# Reading a nanobody interface on an alphaproteobacterial aldolase

What does this site ask of a binder? It asks for two kinds of chemistry side by side. The target, an aldolase from Alphaproteobacteria, presents a largely helical surface. One part is basic, with Lys23, Arg27 and Lys30. Another is greasy, with Ile52, Tyr56 and Leu59, and Phe22 offers a further nonpolar spot. Acidic residues, among them Glu48, Asp49 and Glu60, are scattered around. A binder has to answer the positive charge and cover the nonpolar surface at once.

The target sequence is: MPNKKLSTTHEVNHALMTELEFKAVARRNKLLGYWLGDMMGLDEAAAEDYAIQVVYSDLEEPGDEDVIRKVMADIGENNLDVSEENIRQELDHLIRVARGQIEDESQ

The binder is a nanobody, a single antibody domain that reaches its target mainly through three loops, CDR1 to CDR3. Its residues are numbered sequentially along the chain, not by an antibody scheme.

The starting binder sequence is: EVQLVESGGGLVQAGGSLRLSCAASGSTSNIAIMGWYRQAPGKQRVVVASILRNGTTKYSNSVKGRFTISRDNAKNTVYLQMNSLKPEDTAVYYCWLLLMDDDFYWGQGTQVTVSS

In silico complex, binder last:
Amino acid sequence: MPNKKLSTTHEVNHALMTELEFKAVARRNKLLGYWLGDMMGLDEAAAEDYAIQVVYSDLEEPGDEDVIRKVMADIGENNLDVSEENIRQELDHLIRVARGQIEDESQ
Amino acid sequence: EVQLVESGGGLVQAGGSLRLSCAASGSTSNIAIMGWYRQAPGKQRVVVASILRNGTTKYSNSVKGRFTISRDNAKNTVYLQMNSLKPEDTAVYYCWLLLMDDDFYWGQGTQVTVSS
Repeated sequence: MPNKKLSTTHEVNHALMTELEFKAVARRNKLLGYWLGDMMGLDEAAAEDYAIQVVYSDLEEPGDEDVIRKVMADIGENNLDVSEENIRQELDHLIRVARGQIEDESQ
Repeated sequence: EVQLVESGGGLVQAGGSLRLSCAASGSTSNIAIMGWYRQAPGKQRVVVASILRNGTTKYSNSVKGRFTISRDNAKNTVYLQMNSLKPEDTAVYYCWLLLMDDDFYWGQGTQVTVSS
């Protein structure tokens, strides 16, 4: 049972939409982390840990600049041939993938 | 399924301290991140602090040096020690967590009111 003090159906729907939005962004960042982890040659456990670090980098502020800053630093440290433009394009792709996955999981 | 229960909120004088607790129950074996948000009246919800399962912490600039997040893995509980409280810290504080499968849960919130 929820123990929330929601006062209207509109407020409940808004809260649910906010939760789905957070999940979608977290999923997108996790997918980005796995994508880069594969390029880095990380094993499964290390790739999972890296993906969570990518999610963690983006929690404080709206927008994508924190996650971009983190992954570009990691790209440089690992000498990967991935530009900031590639990352921005991949983020745009992955948010659509994440939303689709979340919708499928809710059915 | 995860349930979050916050406690420790209340009314306190400026300069005082409070300790918030949030216990997670249910399917808690796979928690990646735990944290706290706060929301002041008429304002957007903002991150206060977060902690990874490996103990790494992050704080917003407005609370650095005054607030400490910690985690008791045996009790699946996250804490927020709030020292040197200011009136601008007045808000509803929400505990939240992210599971490794990206499921996100948050609690009902607990009111913190800091009077001058």

How does the starting binder sit? In its modelled pose, CDR1 and CDR2 lie over the target's Ile52 and Tyr56, while acidic residues in CDR3 face the basic patch. Each round tries one mutation on the working design, meaning the best design so far. The structures are computed, and so is the direction of every binding change; no measurement has confirmed either.

## CDR1 and the outer part of CDR2

Would you keep the Ala32→Arg variant or drop it? Drop it; predicted binding suffers, and the starting binder remains the working design. Ala32, in CDR1, is a small side chain resting against the target's Ile52. With Arg there, the model gives no dependable placement, so there are no new contacts to read. A likely reason is size: Arg is far larger than the Ala it replaces.

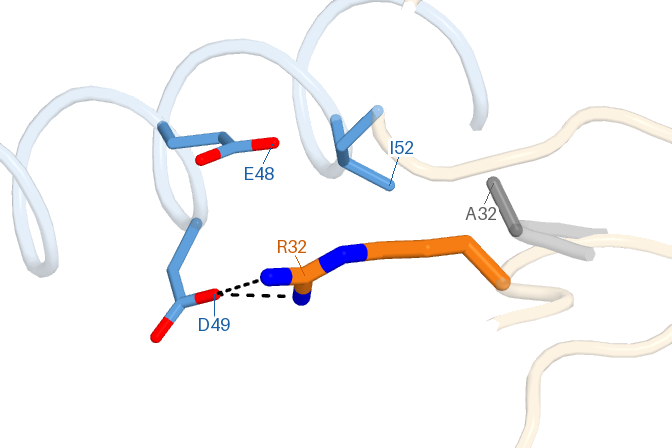
Ala32→Arg in the binder, with the old side chain in gray, the new one in orange, and the target's Glu48, Asp49 and Ile52 in blue. Throughout, dashed lines are the polar contacts of just the one model drawn; the text goes by what most predictions agree on, which may be fewer bonds.

Does the Tyr59→Ala variant weaken or strengthen the association of the binder with the target? Neither, according to the prediction, so the working design is unchanged. Tyr59 sits in CDR2 and makes only marginal contact with the target's Glu60. Ala59 does much the same. The large ring probably contributes little here, which would explain why removing it costs so little.

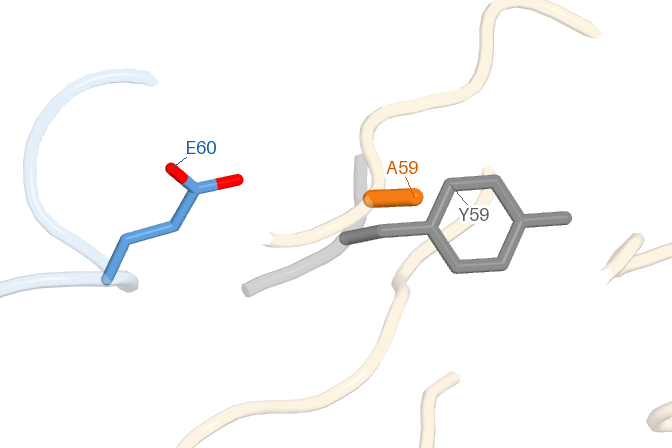
Tyr59→Ala in the binder, shown with the target's Glu60.

Is the Ala32→His variant an improvement over the working design? No, it is a predicted step backward, and Ala32 stays. His32 still touches the target's Ile52, just as Ala32 does. Two neighbors pay for it, though: the binder's Ile33 and Met100 both lose their packing on that same Ile52. The bulkier His may be crowding a spot that several binder residues share.

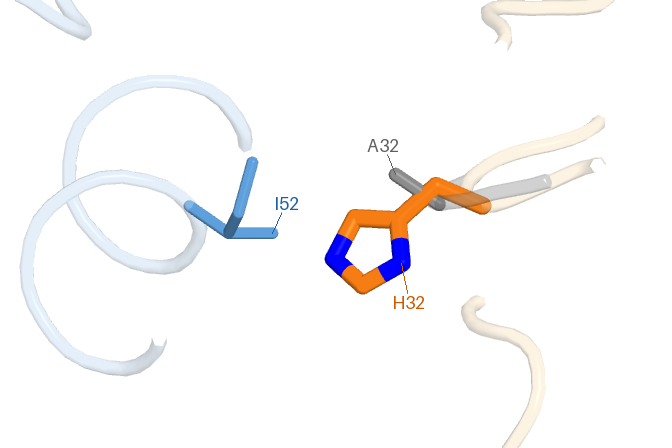
Ala32→His in the binder, shown with the target's Ile52.

When comparing with the working design, has the Thr56→Asp version improved predicted binding to the target? No, it is on a par, and the mutation is not carried forward. Thr56, in CDR2, uses its backbone to hydrogen-bond to the target's Tyr56. Asp56 keeps that bond and adds some packing on the same tyrosine. The modelled pose also shifts: the binder's Tyr37 gains contact with the target's Phe22, while the binder's Asp103 loses its salt bridge with the target's Lys23. These gains and losses may roughly cancel.

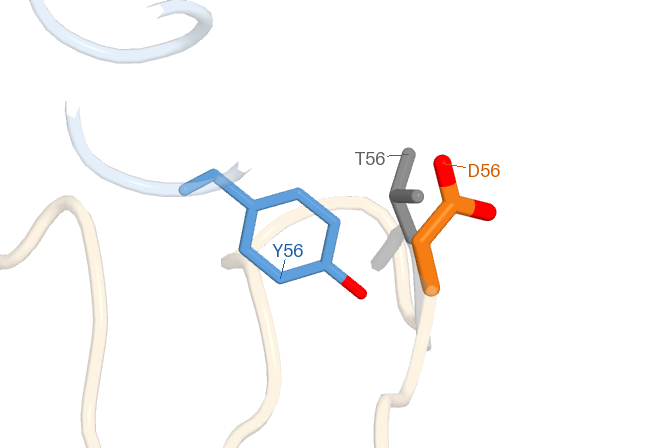
Thr56→Asp in the binder, shown with the target's Tyr56.

## CDR2 over the target's Tyr56

What's the likely effect of Lys58→Phe? Likely a large gain in binding, by the prediction, and Phe58 enters the working design. Lys58, in CDR2, packs on the target's Tyr56 and Glu60. It also hydrogen-bonds to Tyr56 through its own backbone, and its side chain bonds to the backbone of that tyrosine. Phe58 gives up all of those hydrogen bonds and the Glu60 contact, keeping only its packing on Tyr56.

The pose shifts as well. The binder's Leu52 now reaches the target's Ile52 and Gln53, and the binder's Arg53 packs on Ile52. In exchange, Ile33 leaves the target's Leu59 and Ser50 loses a backbone hydrogen bond to Tyr56. The gain plausibly comes from setting an aromatic ring against an aromatic residue of the target.

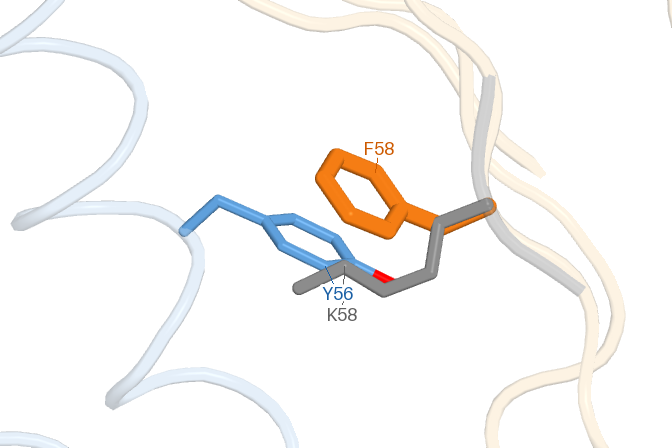
Lys58→Phe in the binder, with the old binder laid onto the new pose and the target's Tyr56 shown.

Would you keep the Leu52→Tyr variant or drop it? Drop it; predicted binding suffers badly, and Leu52 stays. In the working design this CDR2 leucine packs on the target's Ile52, Gln53 and Tyr56. Tyr52 leaves the model without a trustworthy pose, so the fate of those contacts is unknown. Tyr is larger than Leu and carries a polar hydroxyl, and it may simply not fit where Leu does.

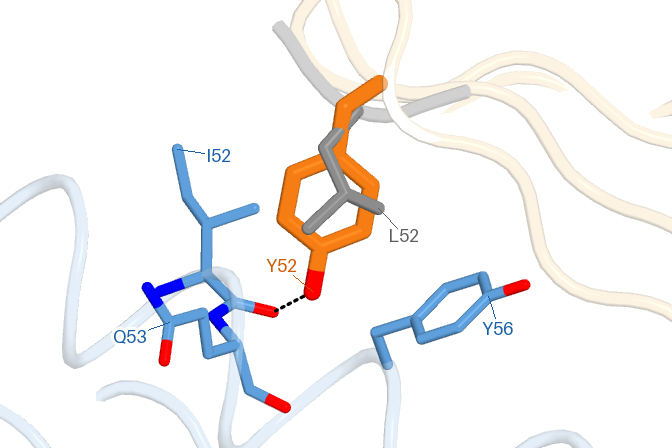
Leu52→Tyr in the binder, shown with the target's Ile52, Gln53 and Tyr56.

Does the Phe58→Val variant weaken or strengthen the association of the binder with the target? It weakens it, the prediction says, so Phe58 is retained. Val58 still packs on the target's Tyr56, and the contact survives in name. But Val is smaller and has no ring, so it probably covers that tyrosine less well than Phe.

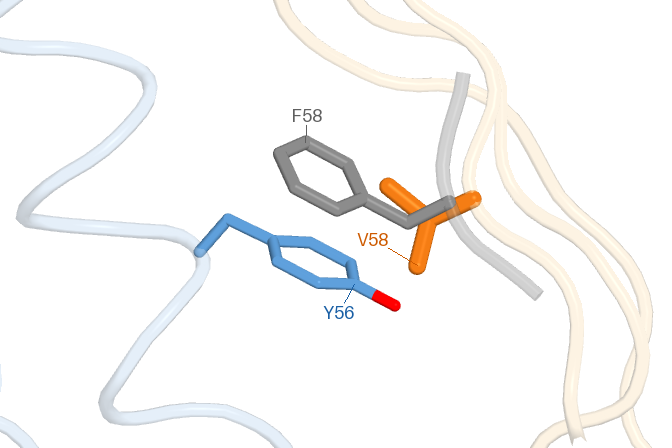
Phe58→Val in the binder, shown with the target's Tyr56.

## CDR3 on the basic patch and beside Ile52

Is the Asp102→Lys variant an improvement over the working design? No, it is a large step backward in the prediction, and Asp102 stays. This CDR3 residue forms salt bridges with the target's Arg27 and Lys30 and packs on Lys23, Ala26 and Arg27. No reliable pose emerges for Lys102. The natural inference is charge: the mutation puts a positive side chain where the target is already positive, so attraction turns to repulsion.

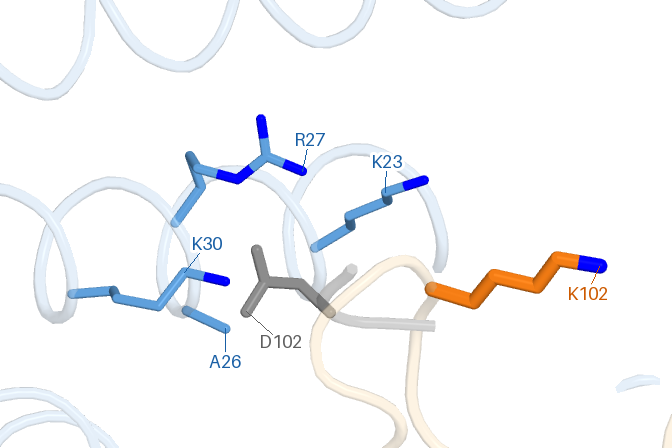
Asp102→Lys in the binder, with the variant laid onto the earlier design's pose and the target's Lys23, Ala26, Arg27 and Lys30 shown.

When comparing with the working design, has the Met100→Gln version improved predicted binding to the target? No, binding is expected to decline sharply, and Met100 is kept. Met100, in CDR3, hydrogen-bonds to the target's Lys30 through its backbone, while its side chain packs on Glu48 and Ile52. The Gln100 model settles on no clear arrangement. Gln is similar in length but polar, which probably suits the neighborhood of Ile52 less well.

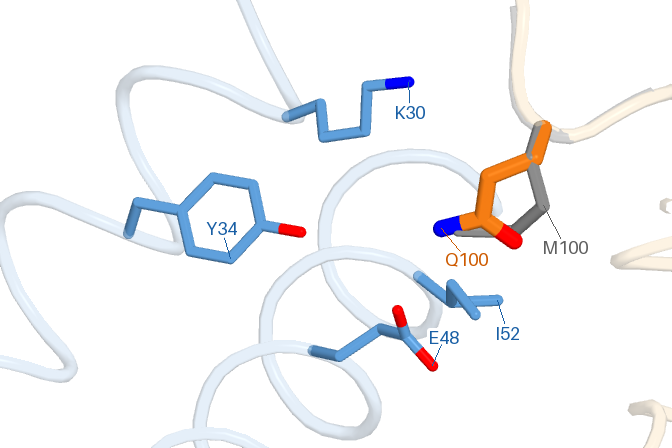
Met100→Gln in the binder, with the variant laid onto the earlier design's pose and the target's Lys30, Tyr34, Glu48 and Ile52 shown.

## The small and the snug: CDR2, CDR3 and CDR1

What's the likely effect of Ser50→Ile? Likely a heavy loss in binding, so the working design keeps Ser50. In the current pose this CDR2 serine packs on the target's Tyr56 and hydrogen-bonds to it through its side chain. Ile50 has no side-chain group that could make such a bond, and the model offers no dependable pose for it. The added bulk, close against Tyr56, is a plausible cause.

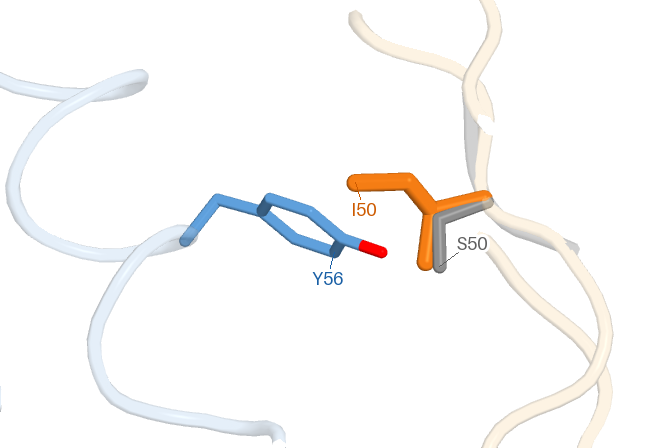
Ser50→Ile in the binder, with the variant laid onto the earlier design's pose and the target's Tyr56 shown.

Would you keep the Asp101→Tyr variant or drop it? Drop it; predicted binding falls steeply, and Asp101 stays in place. The recorded contact of this CDR3 residue is a hydrogen bond from its backbone to the target's Arg27, not one from its acidic side chain. With Tyr101, the pose cannot be trusted. A much larger side chain may disturb this part of the loop, though no contacts are available to test that idea.

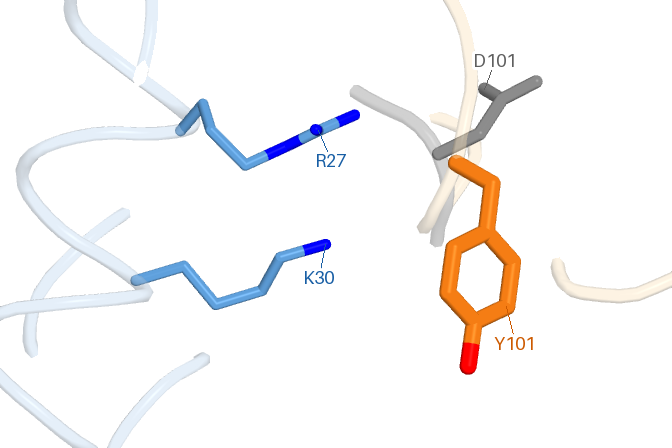
Asp101→Tyr in the binder, with the variant laid onto the earlier design's pose and the target's Arg27 and Lys30 shown.

Does the Phe58→Ala variant weaken or strengthen the association of the binder with the target? It weakens it greatly, according to the prediction, and Phe58 remains. Phe58 packs on the target's Tyr56; for Ala58, no credible pose is found. Ala is smaller still than Val, so it probably leaves even more of that tyrosine uncovered.

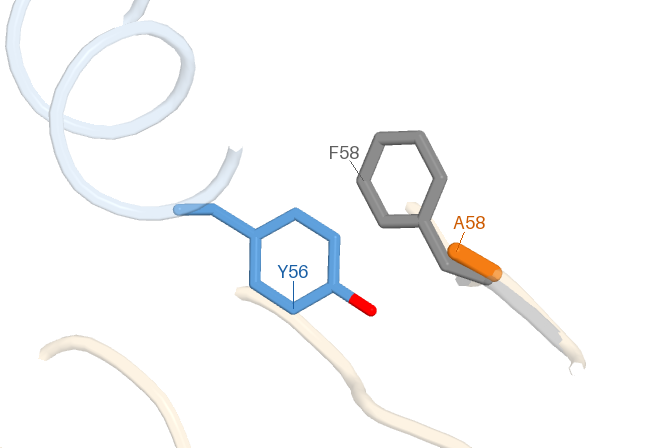
Phe58→Ala in the binder, with the variant laid onto the earlier design's pose and the target's Tyr56 shown.

Is the Ala32→Leu variant an improvement over the working design? No, it is a predicted step backward, and a large one, so Ala32 stays. Leu is nonpolar, as is the target's Ile52 on which Ala32 packs, so the pairing looks sensible on paper. Yet the model finds no settled pose for it. Like Arg and His, Leu is bigger than Ala, and lack of room is the inference that fits all three.

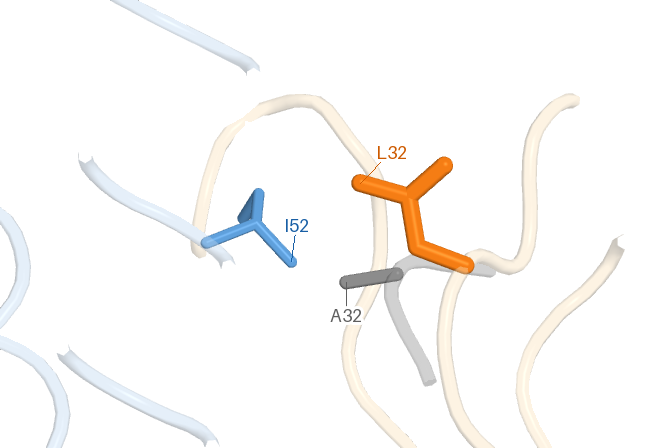
Ala32→Leu in the binder, shown with the target's Ile52.

## CDR3 and CDR1 across the helices

When comparing with the working design, has the Asp102→Glu version improved predicted binding to the target? Yes, binding is expected to improve, and Glu102 joins the working design. Glu102 keeps the salt bridges with the target's Arg27 and Lys30 and the packing on Lys23, Ala26 and Arg27. It adds packing on Lys30, and elsewhere in CDR3 the binder's Leu98 gains contact with the target's Phe22. Glu has the same charge as Asp on a slightly longer side chain, which may let it cover more of the basic patch.

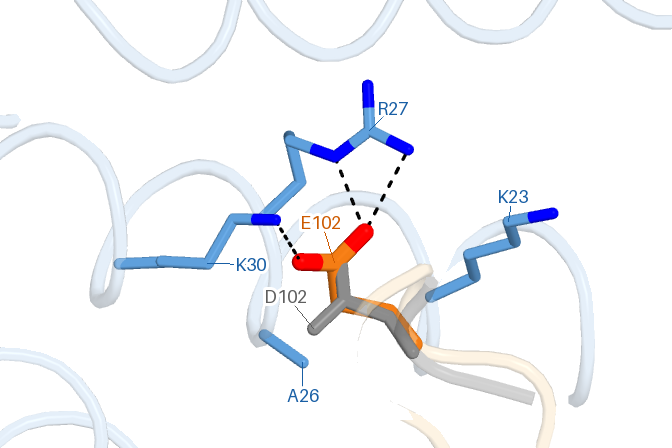
Asp102→Glu in the binder, shown with the target's Lys23, Ala26, Arg27 and Lys30.

What's the likely effect of Ile33→Val? Likely a loss in binding, so Ile33 stays. This CDR1 residue packs on both Ile52 and Tyr56 of the target. Val33 holds on to Tyr56 but no longer reaches Ile52. Val is the smaller of the two by one carbon, and that missing bulk probably accounts for the lost contact.

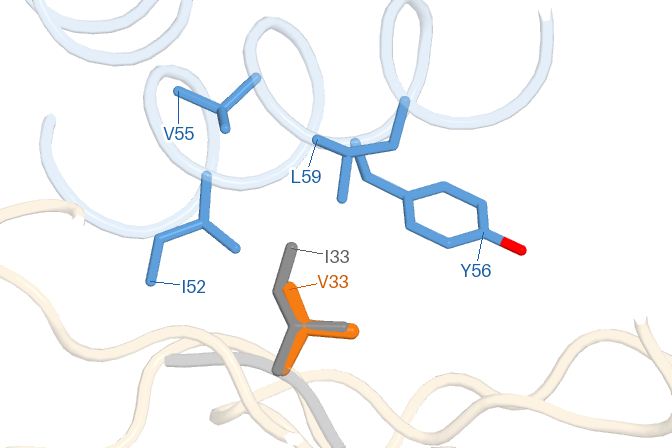
Ile33→Val in the binder, shown with the target's Ile52, Val55, Tyr56 and Leu59.

Would you keep the Phe104→Gln variant or drop it? Keep it; predicted binding improves, and Gln104 enters the working design. Phe104, in CDR3, packs on the target's Phe22, and Gln104 does too. The other recorded change is a loss: the binder's Ser50 gives up its side-chain hydrogen bond to the target's Tyr56. Nothing in these contacts explains the gain, so the reason stays open.

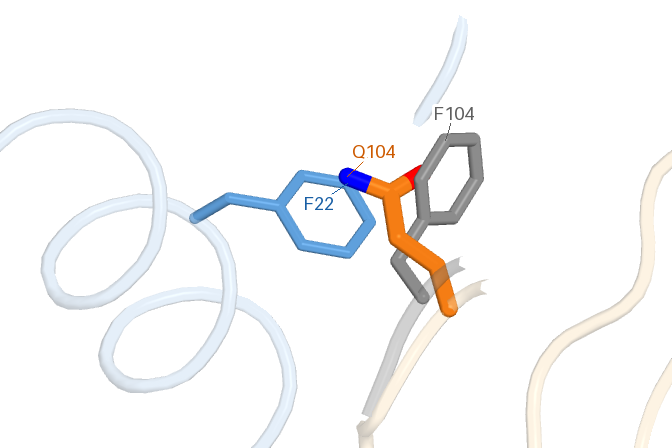
Phe104→Gln in the binder, shown with the target's Phe22.

## CDR2 between Ile52 and Asp49

Does the Leu52→Pro variant weaken or strengthen the association of the binder with the target? It weakens it, by the prediction, and Leu52 stays. Pro52 keeps contact with the target's Tyr56 but loses Ile52 and Gln53, and the binder's Arg53 also comes away from Ile52. New hydrogen bonds to Tyr56 appear, from both the backbone and side chain of Ser50 and from the backbone of Phe58. They do not seem to make up for the lost packing.

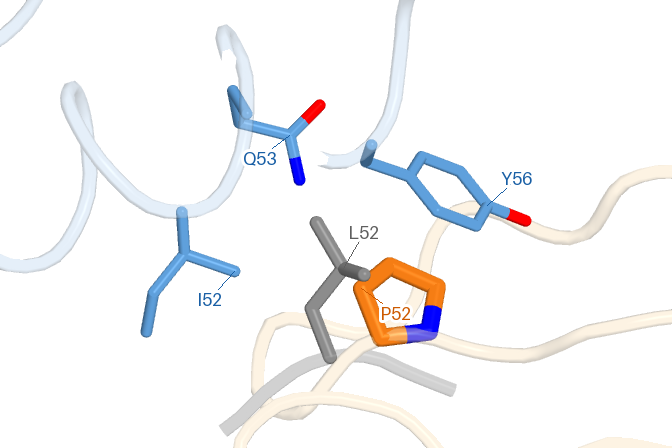
Leu52→Pro in the binder, shown with the target's Ile52, Gln53 and Tyr56.

Is the Asn54→Ala variant an improvement over the working design? No, it is predicted to be on a par, and Asn54 is kept. Asn54, in CDR2, packs on the target's Asp49, and Ala54 does the same. The pose shifts a little, and Ser50 regains a side-chain hydrogen bond to Tyr56, without a clear benefit. The polar end of Asn probably matters little here.

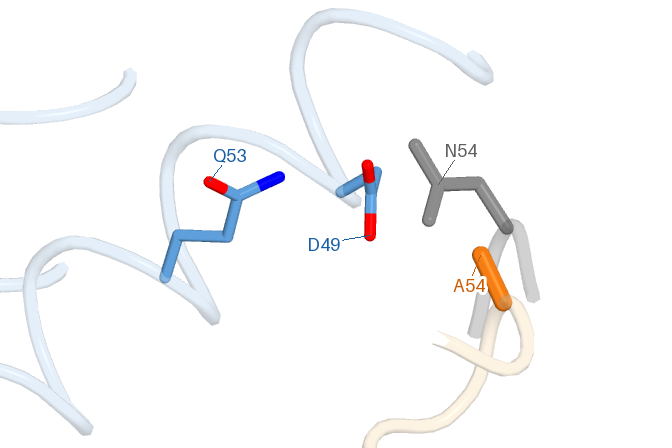
Asn54→Ala in the binder, shown with the target's Asp49 and Gln53.

So which design comes out best? It is the starting binder with Lys58→Phe, Asp102→Glu and Phe104→Gln, and its predicted binding is far better than the start's.

The best design's sequence is: EVQLVESGGGLVQAGGSLRLSCAASGSTSNIAIMGWYRQAPGKQRVVVASILRNGTTFYSNSVKGRFTISRDNAKNTVYLQMNSLKPEDTAVYYCWLLLMDEDQYWGQGTQVTVSS

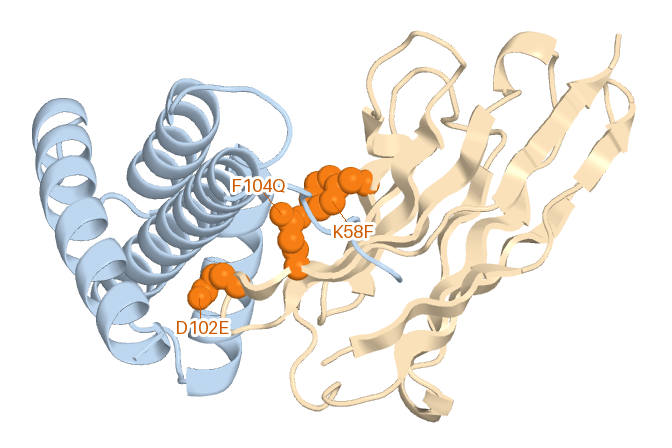
The whole final complex, with the target in pale blue, the binder in pale orange, and the changed side chains Phe58, Glu102 and Gln104 as orange spheres.

## What this target wants from a binder

Which positions carry the interface? The predictions point to a nonpolar group over the target's Ile52 and Tyr56, and an acidic residue on its basic patch.

What suits the nonpolar side? At position 58 they favor an aromatic ring: Phe beats Lys, Val and Ala in turn. Position 52 favors Leu over both Tyr and Pro, and position 33 favors Ile over the slightly smaller Val. Position 32 should stay small, since Arg, His and Leu all lose to Ala. Met100 and Ser50 also look worth keeping, though each rests on a single mutation.

What suits the basic patch? An acid at position 102, with Glu preferred to Asp and Lys strongly disfavored. Asp101 is better left alone than replaced by Tyr, the only alternative tried.

Where is there freedom? Thr56→Asp, Tyr59→Ala and Asn54→Ala change little, so these positions look tolerant of at least those mutations. Gln is favored over Phe at position 104, for reasons the contacts do not show.

What should be avoided? Positive charge facing Arg27 and Lys30, bulk at position 32, and trading nonpolar cover of Ile52 for extra hydrogen bonds to Tyr56.